Researcher: What surface does the binder cover on this target, an RRM domain-containing protein from Pentapetalae?

Modeller: Mainly a helix and a nearby strand edge, which the 93-residue minibinder meets with its first helix and third strand. All structures and binding effects here are computed, not measured in a laboratory.

Researcher: The target sequence is: MTNSSVYVGNLHEGVNNRVLYDILIQAGYVIDLYIPYDMETNKHKGFAFVKYETKEIADYAVKLFSDIVILYEKTLKFAISRPMTTPNIPSRPSSNRRVYGK

The starting binder is: MFKVKYLVKFFERIIEDQKKFAKKKGGKYEPVLIIEAEGNDIYIILYAIRVDNGEERKLAQIRVPNVTKEEAEEFIKAFKKLGAKEVKIIEEQ

Binder M1 hydrogen-bonds through its backbone to target Y60, and K9 has no steady partner. How does M1G/K9R rate?

Modeller: Beneficial, the predictions say, so it becomes the parent sequence, the best so far. G1 keeps the backbone bond, R9 forms a salt bridge with target D22, and binder K58 gains a backbone bond to target E73. The charge pairing plausibly helps, though neither swap is tested alone.

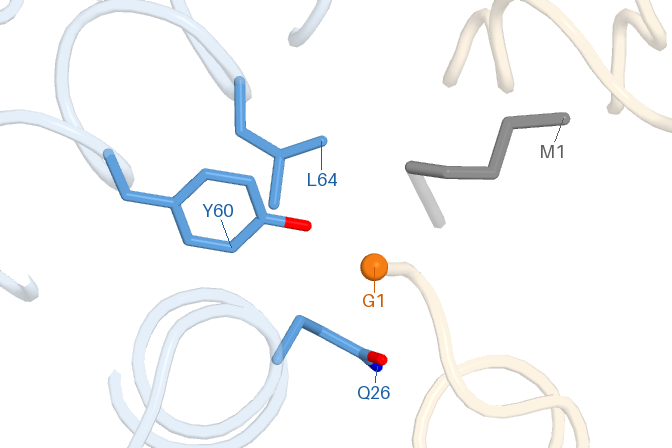
M1G near target Q26, Y60 and L64, with the old side chain gray, the new one orange and target residues blue. Throughout, dashed lines are the polar contacts of just the one model drawn; the discussion ignores those that don't recur across predictions.

Researcher: Binder I14, in the first helix, rests against target V19. Does binding get worse or better with I14V?

Modeller: Better, by prediction, and the swap is carried forward. V14 keeps V19 and also meets target Y72. Being one carbon smaller may let it settle between them.

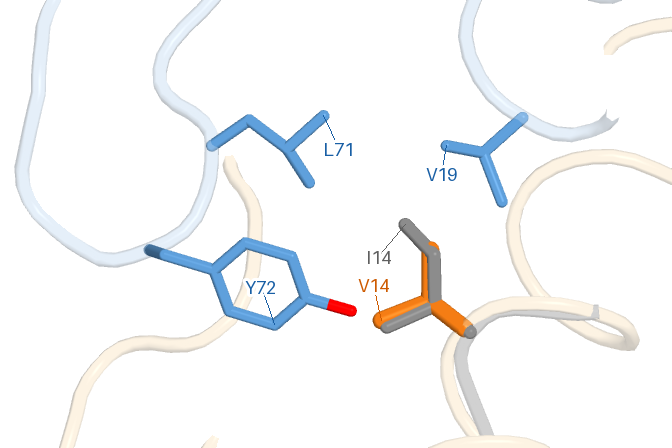
I14V with target V19, L71 and Y72.

Researcher: Binder K58, in the third strand, has that backbone bond to target E73, while L82 makes no lasting contact. Would K58S/L82I mature affinity?

Modeller: No, predicted affinity stays about flat, and the parent sequence stands. S58 only grazes target Y72 and E73, and I82 remains uninvolved. The lost bond seems dispensable.

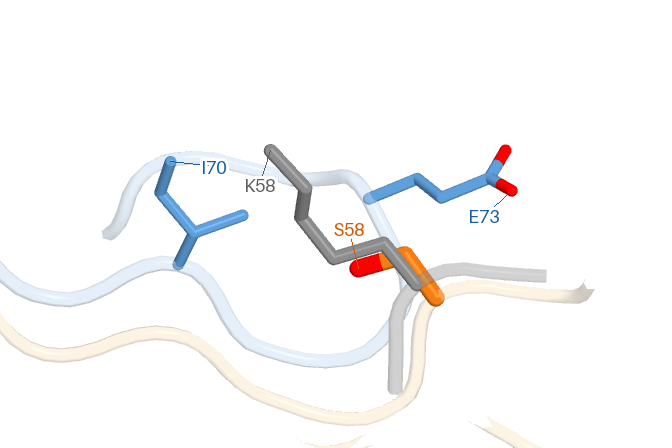
K58S with target I70 and E73.

Researcher: Binder Y6, in the first helix, lies against target I25. Suppose Y6L were present. Would the binder be poorer?

Modeller: Yes, it is modelled as poorer and is dropped. L6 touches target I25 and Q26, with a backbone bond to Q26, while binder R13 trades packing against target D22 for V19. A broad ring may cover this helix surface better than leucine.

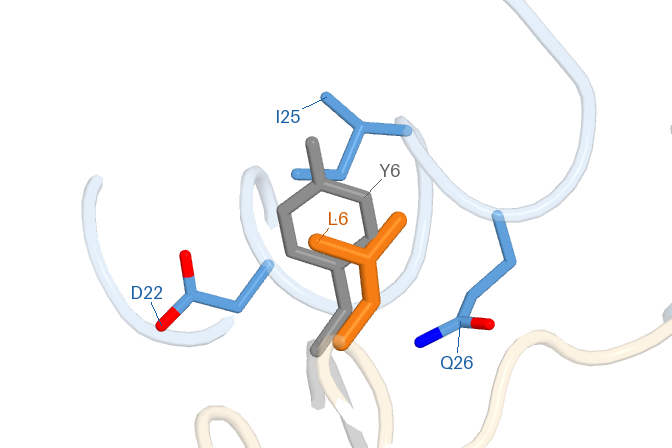
Y6L with target D22, I25 and Q26.

Researcher: Binder L33 has no steady partner, K58 bonds to target E73, I62 contacts V69, and P65 brushes I68. Does L33I/K58S/I62V/P65K weaken binding?

Modeller: It strengthens predicted binding, giving a new parent sequence. I33 stays uninvolved, and the rest make only light contacts: S58 with target Y72 and E73, V62 with I23, I68 and V69, and K65 with I68. Binder R13 shifts its packing from target D22 to V19. These contacts don't explain the gain.

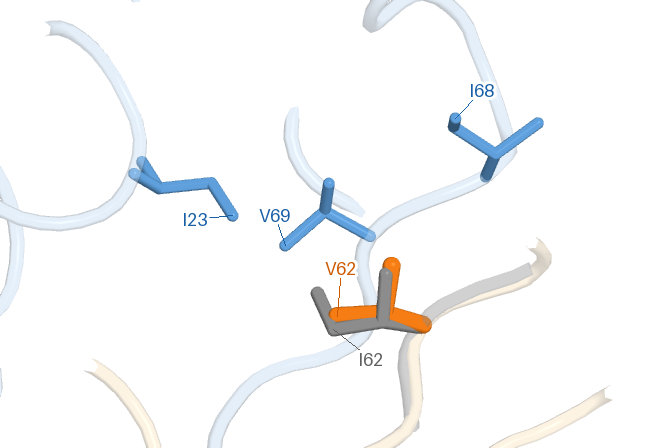
I62V with target I23, I68 and V69.

Researcher: Binder F2 nestles among target Q26, L64, F65 and I68, and S58 grazes Y72 and E73. True or false: F2W/S58R binds less tightly than the parent sequence.

Modeller: False; computed binding is roughly equal, so nothing is kept. The binder shifts, W2 retains only target Q26, and R58 meets I70 and bonds to the E73 backbone. Binder R9 bridges to target D22 and D17 bonds to Y72, but backbone bonds to target Y60 and Q26 disappear. Gains and losses may cancel.

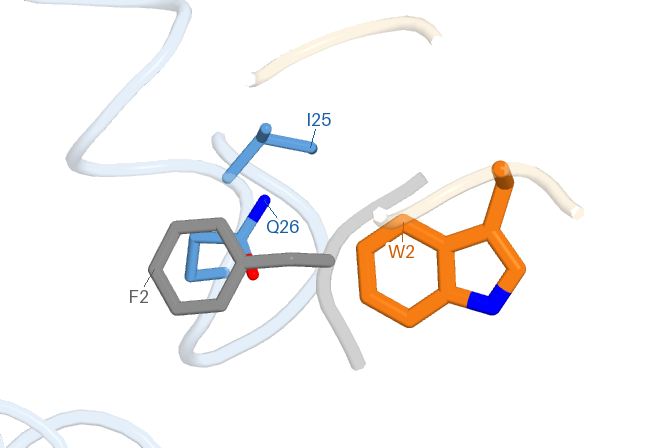
F2W with target I25 and Q26, the old binder laid onto the new pose.

Researcher: Binder G1 bonds to target Y60, and K65 brushes I68. L59 and Q61 pair backbones with target Y72 and I70 and lean against them. Rate G1L/L59Y/Q61I/K65V.

Modeller: Very harmful in the prediction, and discarded. No reliable bound arrangement emerges. Reshaping side chains along the paired strand might spoil its fit, but no single swap can be blamed.

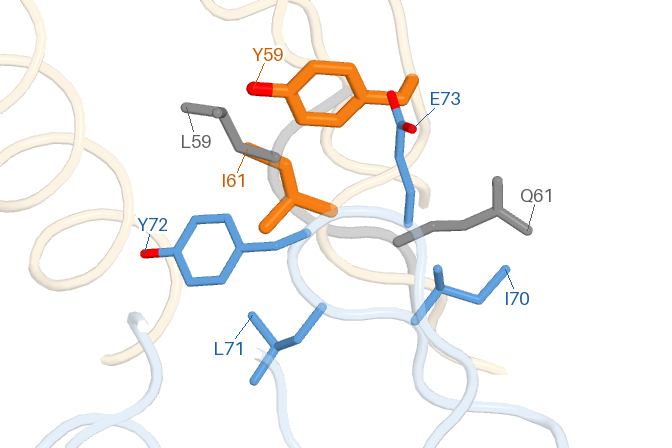
L59Y and Q61I with target I70, L71, Y72 and E73, the variant laid onto the earlier pose.

Researcher: Binder R9 touches target D22, Q61 pairs with I70, and V8 and E91 lack steady partners. Is V8A/R9K/Q61E/E91V worse or better?

Modeller: Most likely neither, as modelled, so the parent sequence stays. K9 only skims target D22, while A8 and V91 remain uninvolved. E61 preserves the backbone bond and packing with target I70, presumably because glutamate is shaped much like glutamine.

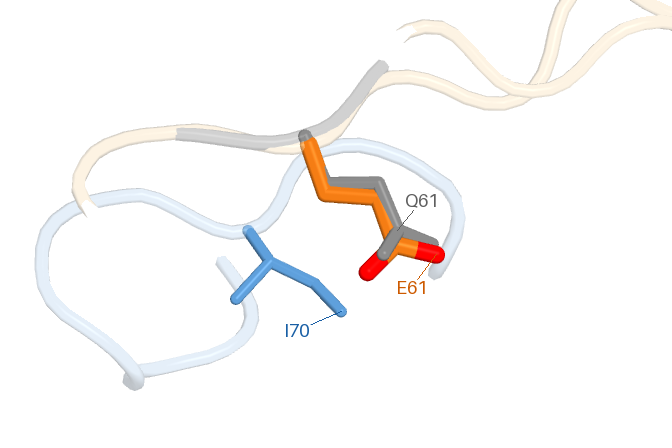
Q61E with target I70.

Researcher: Binder L7 lightly touches target I23 and Q26, as A60 does I70 and L71. Is L7F/A60S affinity-maturing?

Modeller: No, it sharply erodes predicted affinity and is set aside. The complex is too uncertain to read contacts from. Phenylalanine could crowd the target helix, or serine could place a hydroxyl in nonpolar surroundings.

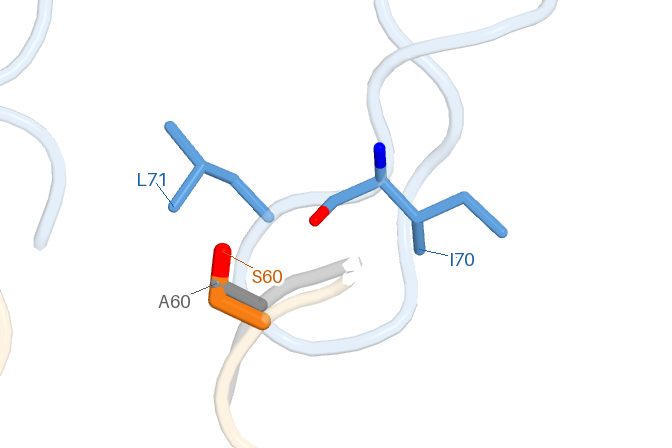
A60S with target I70 and L71, the variant laid onto the earlier pose.

Researcher: In the current parent sequence, Y6 contacts target I25 and Q26, with a backbone bond to Q26. Would Y6L make this version poorer?

Modeller: Yes, poorer by prediction, so tyrosine stays. L6 touches both residues but loses the bond. Binder K65 gains target I68, while V14 loses Y72. Leucine kept that sort of bond earlier and still fared worse, so the missing ring is the likelier cause.

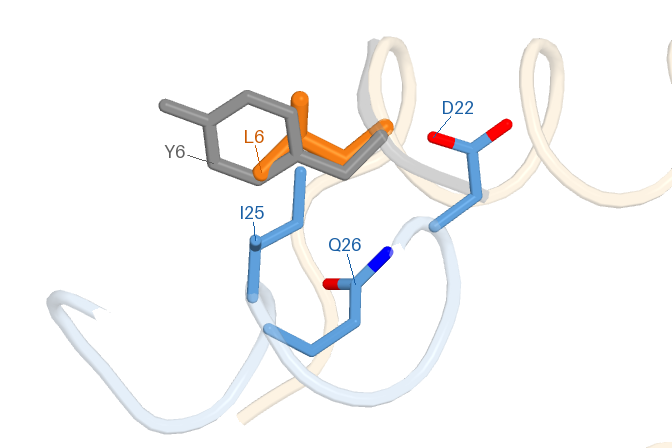
Y6L with target D22, I25 and Q26.

Researcher: Binder G1 bonds to target Y60, and D17 to N16. F2 contacts target Q26, L64, F65 and I68, and F10 covers V19, D22, I23 and L71. Does G1I/F2L/F10L/D17E give a weaker binder?

Modeller: Yes, weaker in the model, and it is not kept. L2 and E17 hold their partners, but I1 loses the backbone bond, L10 misses target L71, and binder V14 loses Y72. Gains by binder R9 at target D22 and K65 at I68 don't compensate. Leucine may be too small to span F10's patch, though that swap isn't isolated.

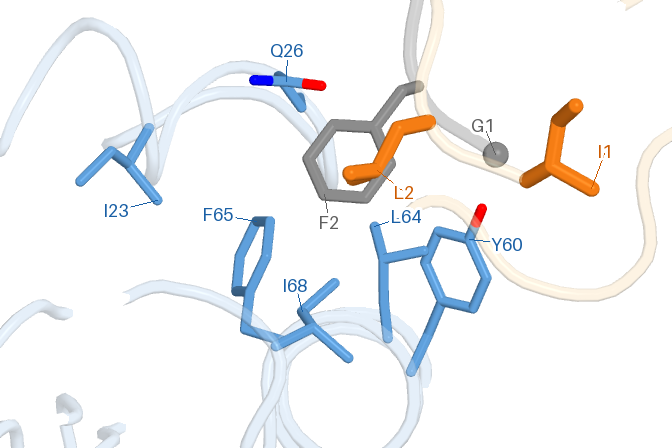
F2L and G1I with target I23, Q26, Y60, L64, F65 and I68.

Researcher: Binder F10 spans that patch from target V19 to L71, and A60 grazes I70 and L71. True or false: F10V/A60H binds less tightly.

Modeller: True, far less tightly by prediction, so it is dropped. No dependable pose appears. Valine could leave a hollow, and histidine could crowd the paired strands.

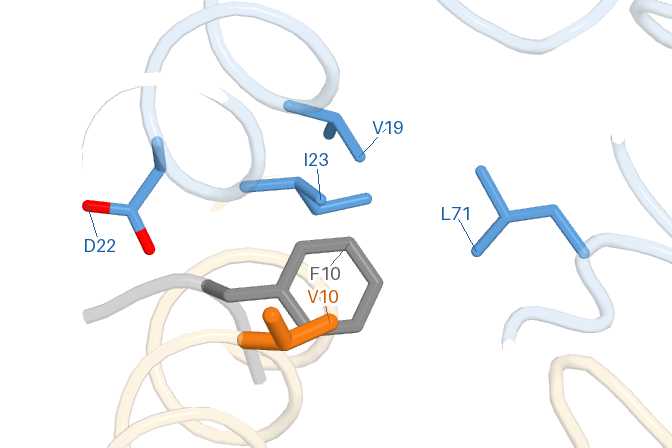
F10V with target V19, D22, I23 and L71.

Researcher: Binder Y6 meets target I25 and Q26, F10 fills its patch, R57 has no steady partner, and S58 skims Y72 and E73. Rate Y6T/F10Y/R57E/S58Y.

Modeller: Strongly harmful, as computed, and the parent sequence holds. The binder finds no convincing placement. Losing the ring at 6 or burying a hydroxyl at 10 could each contribute.

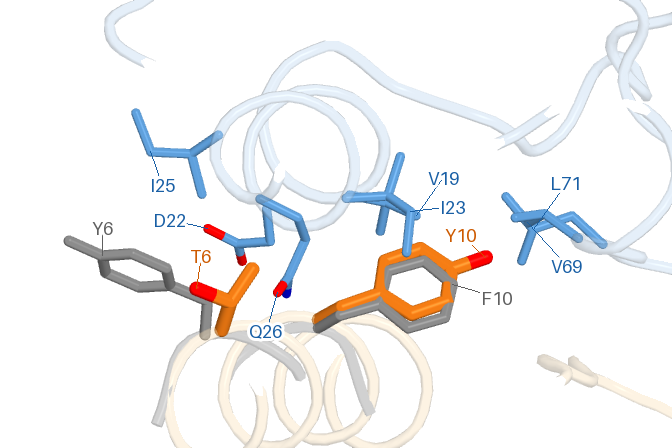
F10Y and Y6T with target V19, D22, I23, I25, Q26, V69 and L71, the variant laid onto the earlier pose.

Researcher: Binder Y6 still meets target I25 and Q26, while I42, in the second strand, makes no lasting contact. Is Y6L/I42L worse or better?

Modeller: Predicted to be worse, and not adopted. L6 touches only target Q26, and L42 stays uninvolved. Again binder K65 gains target I68 and V14 loses Y72. This resembles Y6L alone, so that swap is probably responsible.

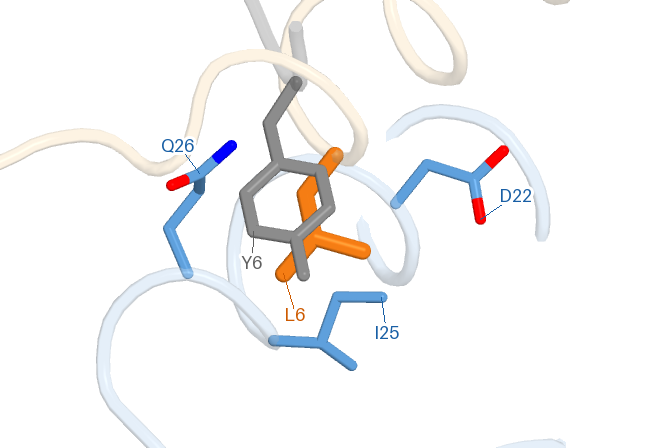
Y6L with target D22, I25 and Q26.

Researcher: Binder G1 has its backbone bond to target Y60, and A60 lightly touches I70 and L71. Would G1W/A60V mature affinity?

Modeller: No, modelled affinity erodes, and both swaps are left behind. W1 lies against target Y60 without the bond, and V60 still only grazes its neighbours. Added bulk seems to buy little, though either swap could carry the cost.

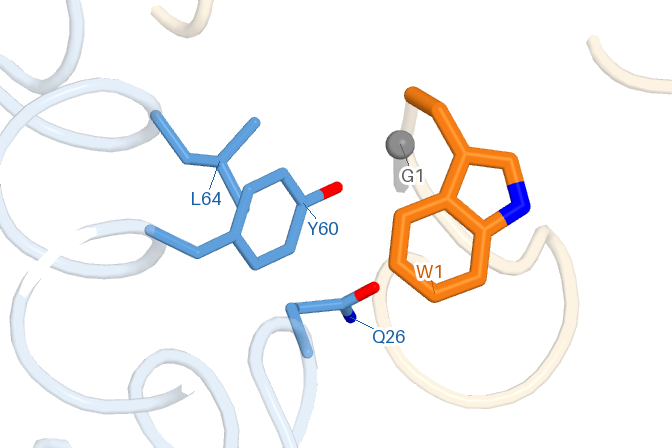
G1W with target Q26, Y60 and L64.

Researcher: Binder L7 brushes target I23 and Q26, S58 skims Y72 and E73, and E38 and K88 lack steady partners. Would L7T/E38K/S58H/K88R make a poorer binder?

Modeller: No, a better one by prediction, and it becomes the parent sequence. T7 hydrogen-bonds to target Q26 and H58 rests against I70, while K38 and R88 stay uninvolved. Binder Y6 gains target D22, and R9 bridges to it. Binder F2 exchanges target Q26 and L64 for I25, and G1 loses its bond to Y60. Threonine's hydroxyl plausibly suits the glutamine amide, but the credit can't be divided.

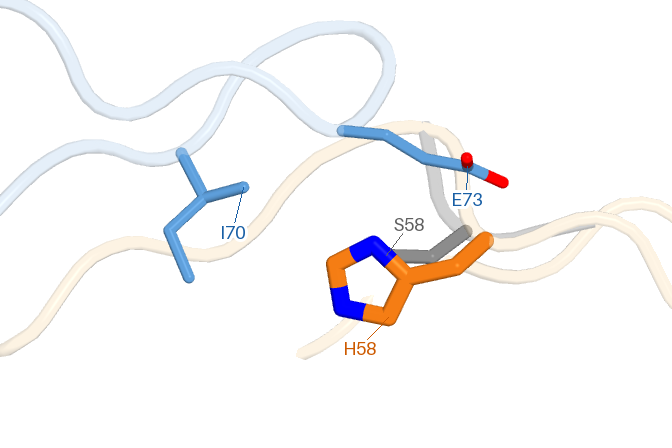
S58H with target I70 and E73.

Researcher: Binder R13 bridges to target D22 while lying against the like-charged R18. H58 touches target I70, and L59 and Q61 pair with Y72 and I70. Does R13V/H58K/L59D/Q61R weaken binding?

Modeller: Yes, predicted binding is far weaker, so it is discarded. No trustworthy complex forms. Valine cannot make the salt bridge, and aspartate is probably a poor neighbour for the ring of target Y72.

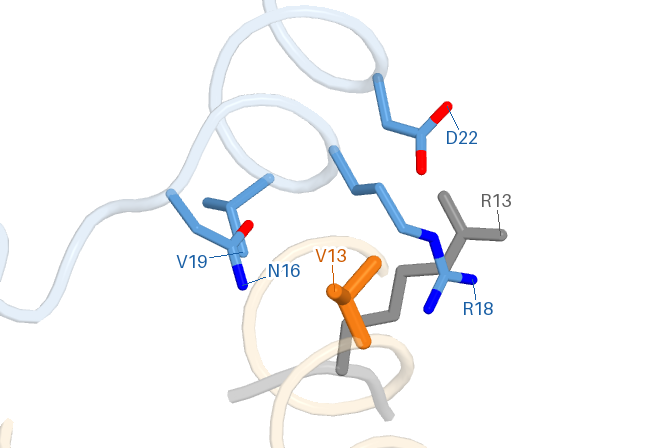
R13V with target N16, R18, V19 and D22.

Researcher: Binder T7 bonds to target Q26, F10 covers V19, I23 and L71, and K65 contacts I68. D17 bonds to target N16 and bridges to R18. True or false: T7N/F10Y/D17K/K65R binds less tightly.

Modeller: True, by a wide margin in the prediction, and the parent sequence stays. The pose is unresolved. K17 would face the positive target R18, and Y10 would bring a hydroxyl to a greasy patch, but neither is isolated.

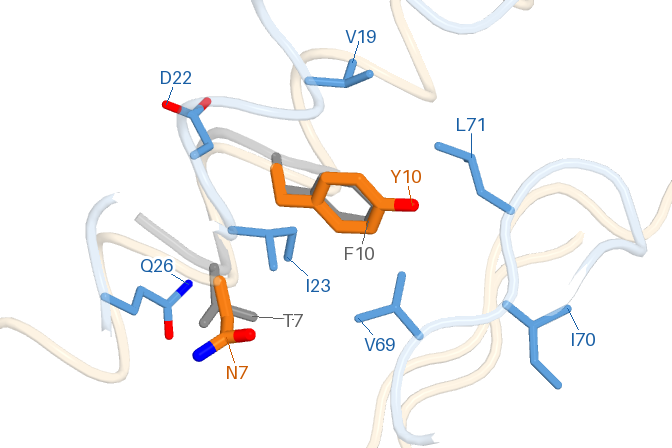
F10Y and T7N with target V19, D22, I23, Q26, V69, I70 and L71, the variant laid onto the earlier pose.

Researcher: Which candidate is best overall?

Modeller: The one completed by L7T/E38K/S58H/K88R, which also carries M1G/K9R, I14V and L33I/I62V/P65K. It is predicted to bind far better than the start, with a confidently modelled interface: GFKVKYTVRFFERVIEDQKKFAKKKGGKYEPVIIIEAKGNDIYIILYAIRVDNGEERHLAQVRVKNVTKEEAEEFIKAFKKLGAKEVRIIEEQ

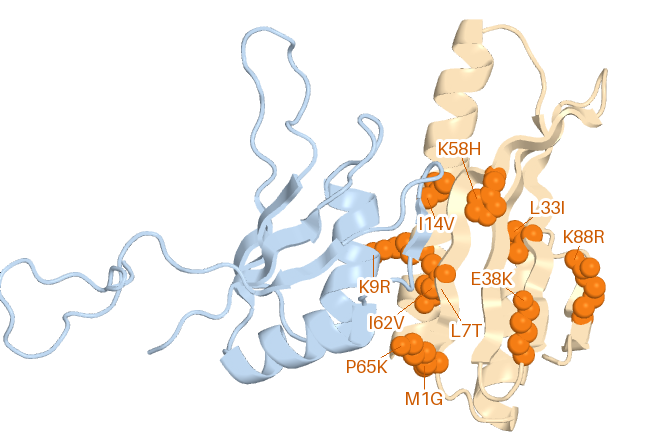
The whole final complex, with the target pale blue, the binder pale orange and side chains that differ from the start as orange spheres.

Researcher: What does this target want from a binder?

Modeller: The predictions favor a helix with phenylalanine at 10 over target V19, I23 and L71, tyrosine at 6 across D22, I25 and Q26, and valine at 14 beside L71 and Y72. Around these, they favor matched polar groups: threonine at 7 for target Q26, arginines at 9 and 13 for D22, and acidic residues at 16 and 17 for R18.

They also favor a strand whose positions 59, 61 and 63 pair backbones with target Y72, I70 and I68, keeping leucine at 59, glutamine or glutamate at 61, and alanine at 60. Position 58 is more forgiving.

The clearest thing to avoid is leucine at 6. Replacing F10, A60 or L59, putting bulk at 1, or reversing the charge at 17 also accompanies poorer predicted binding, though only ever alongside other swaps.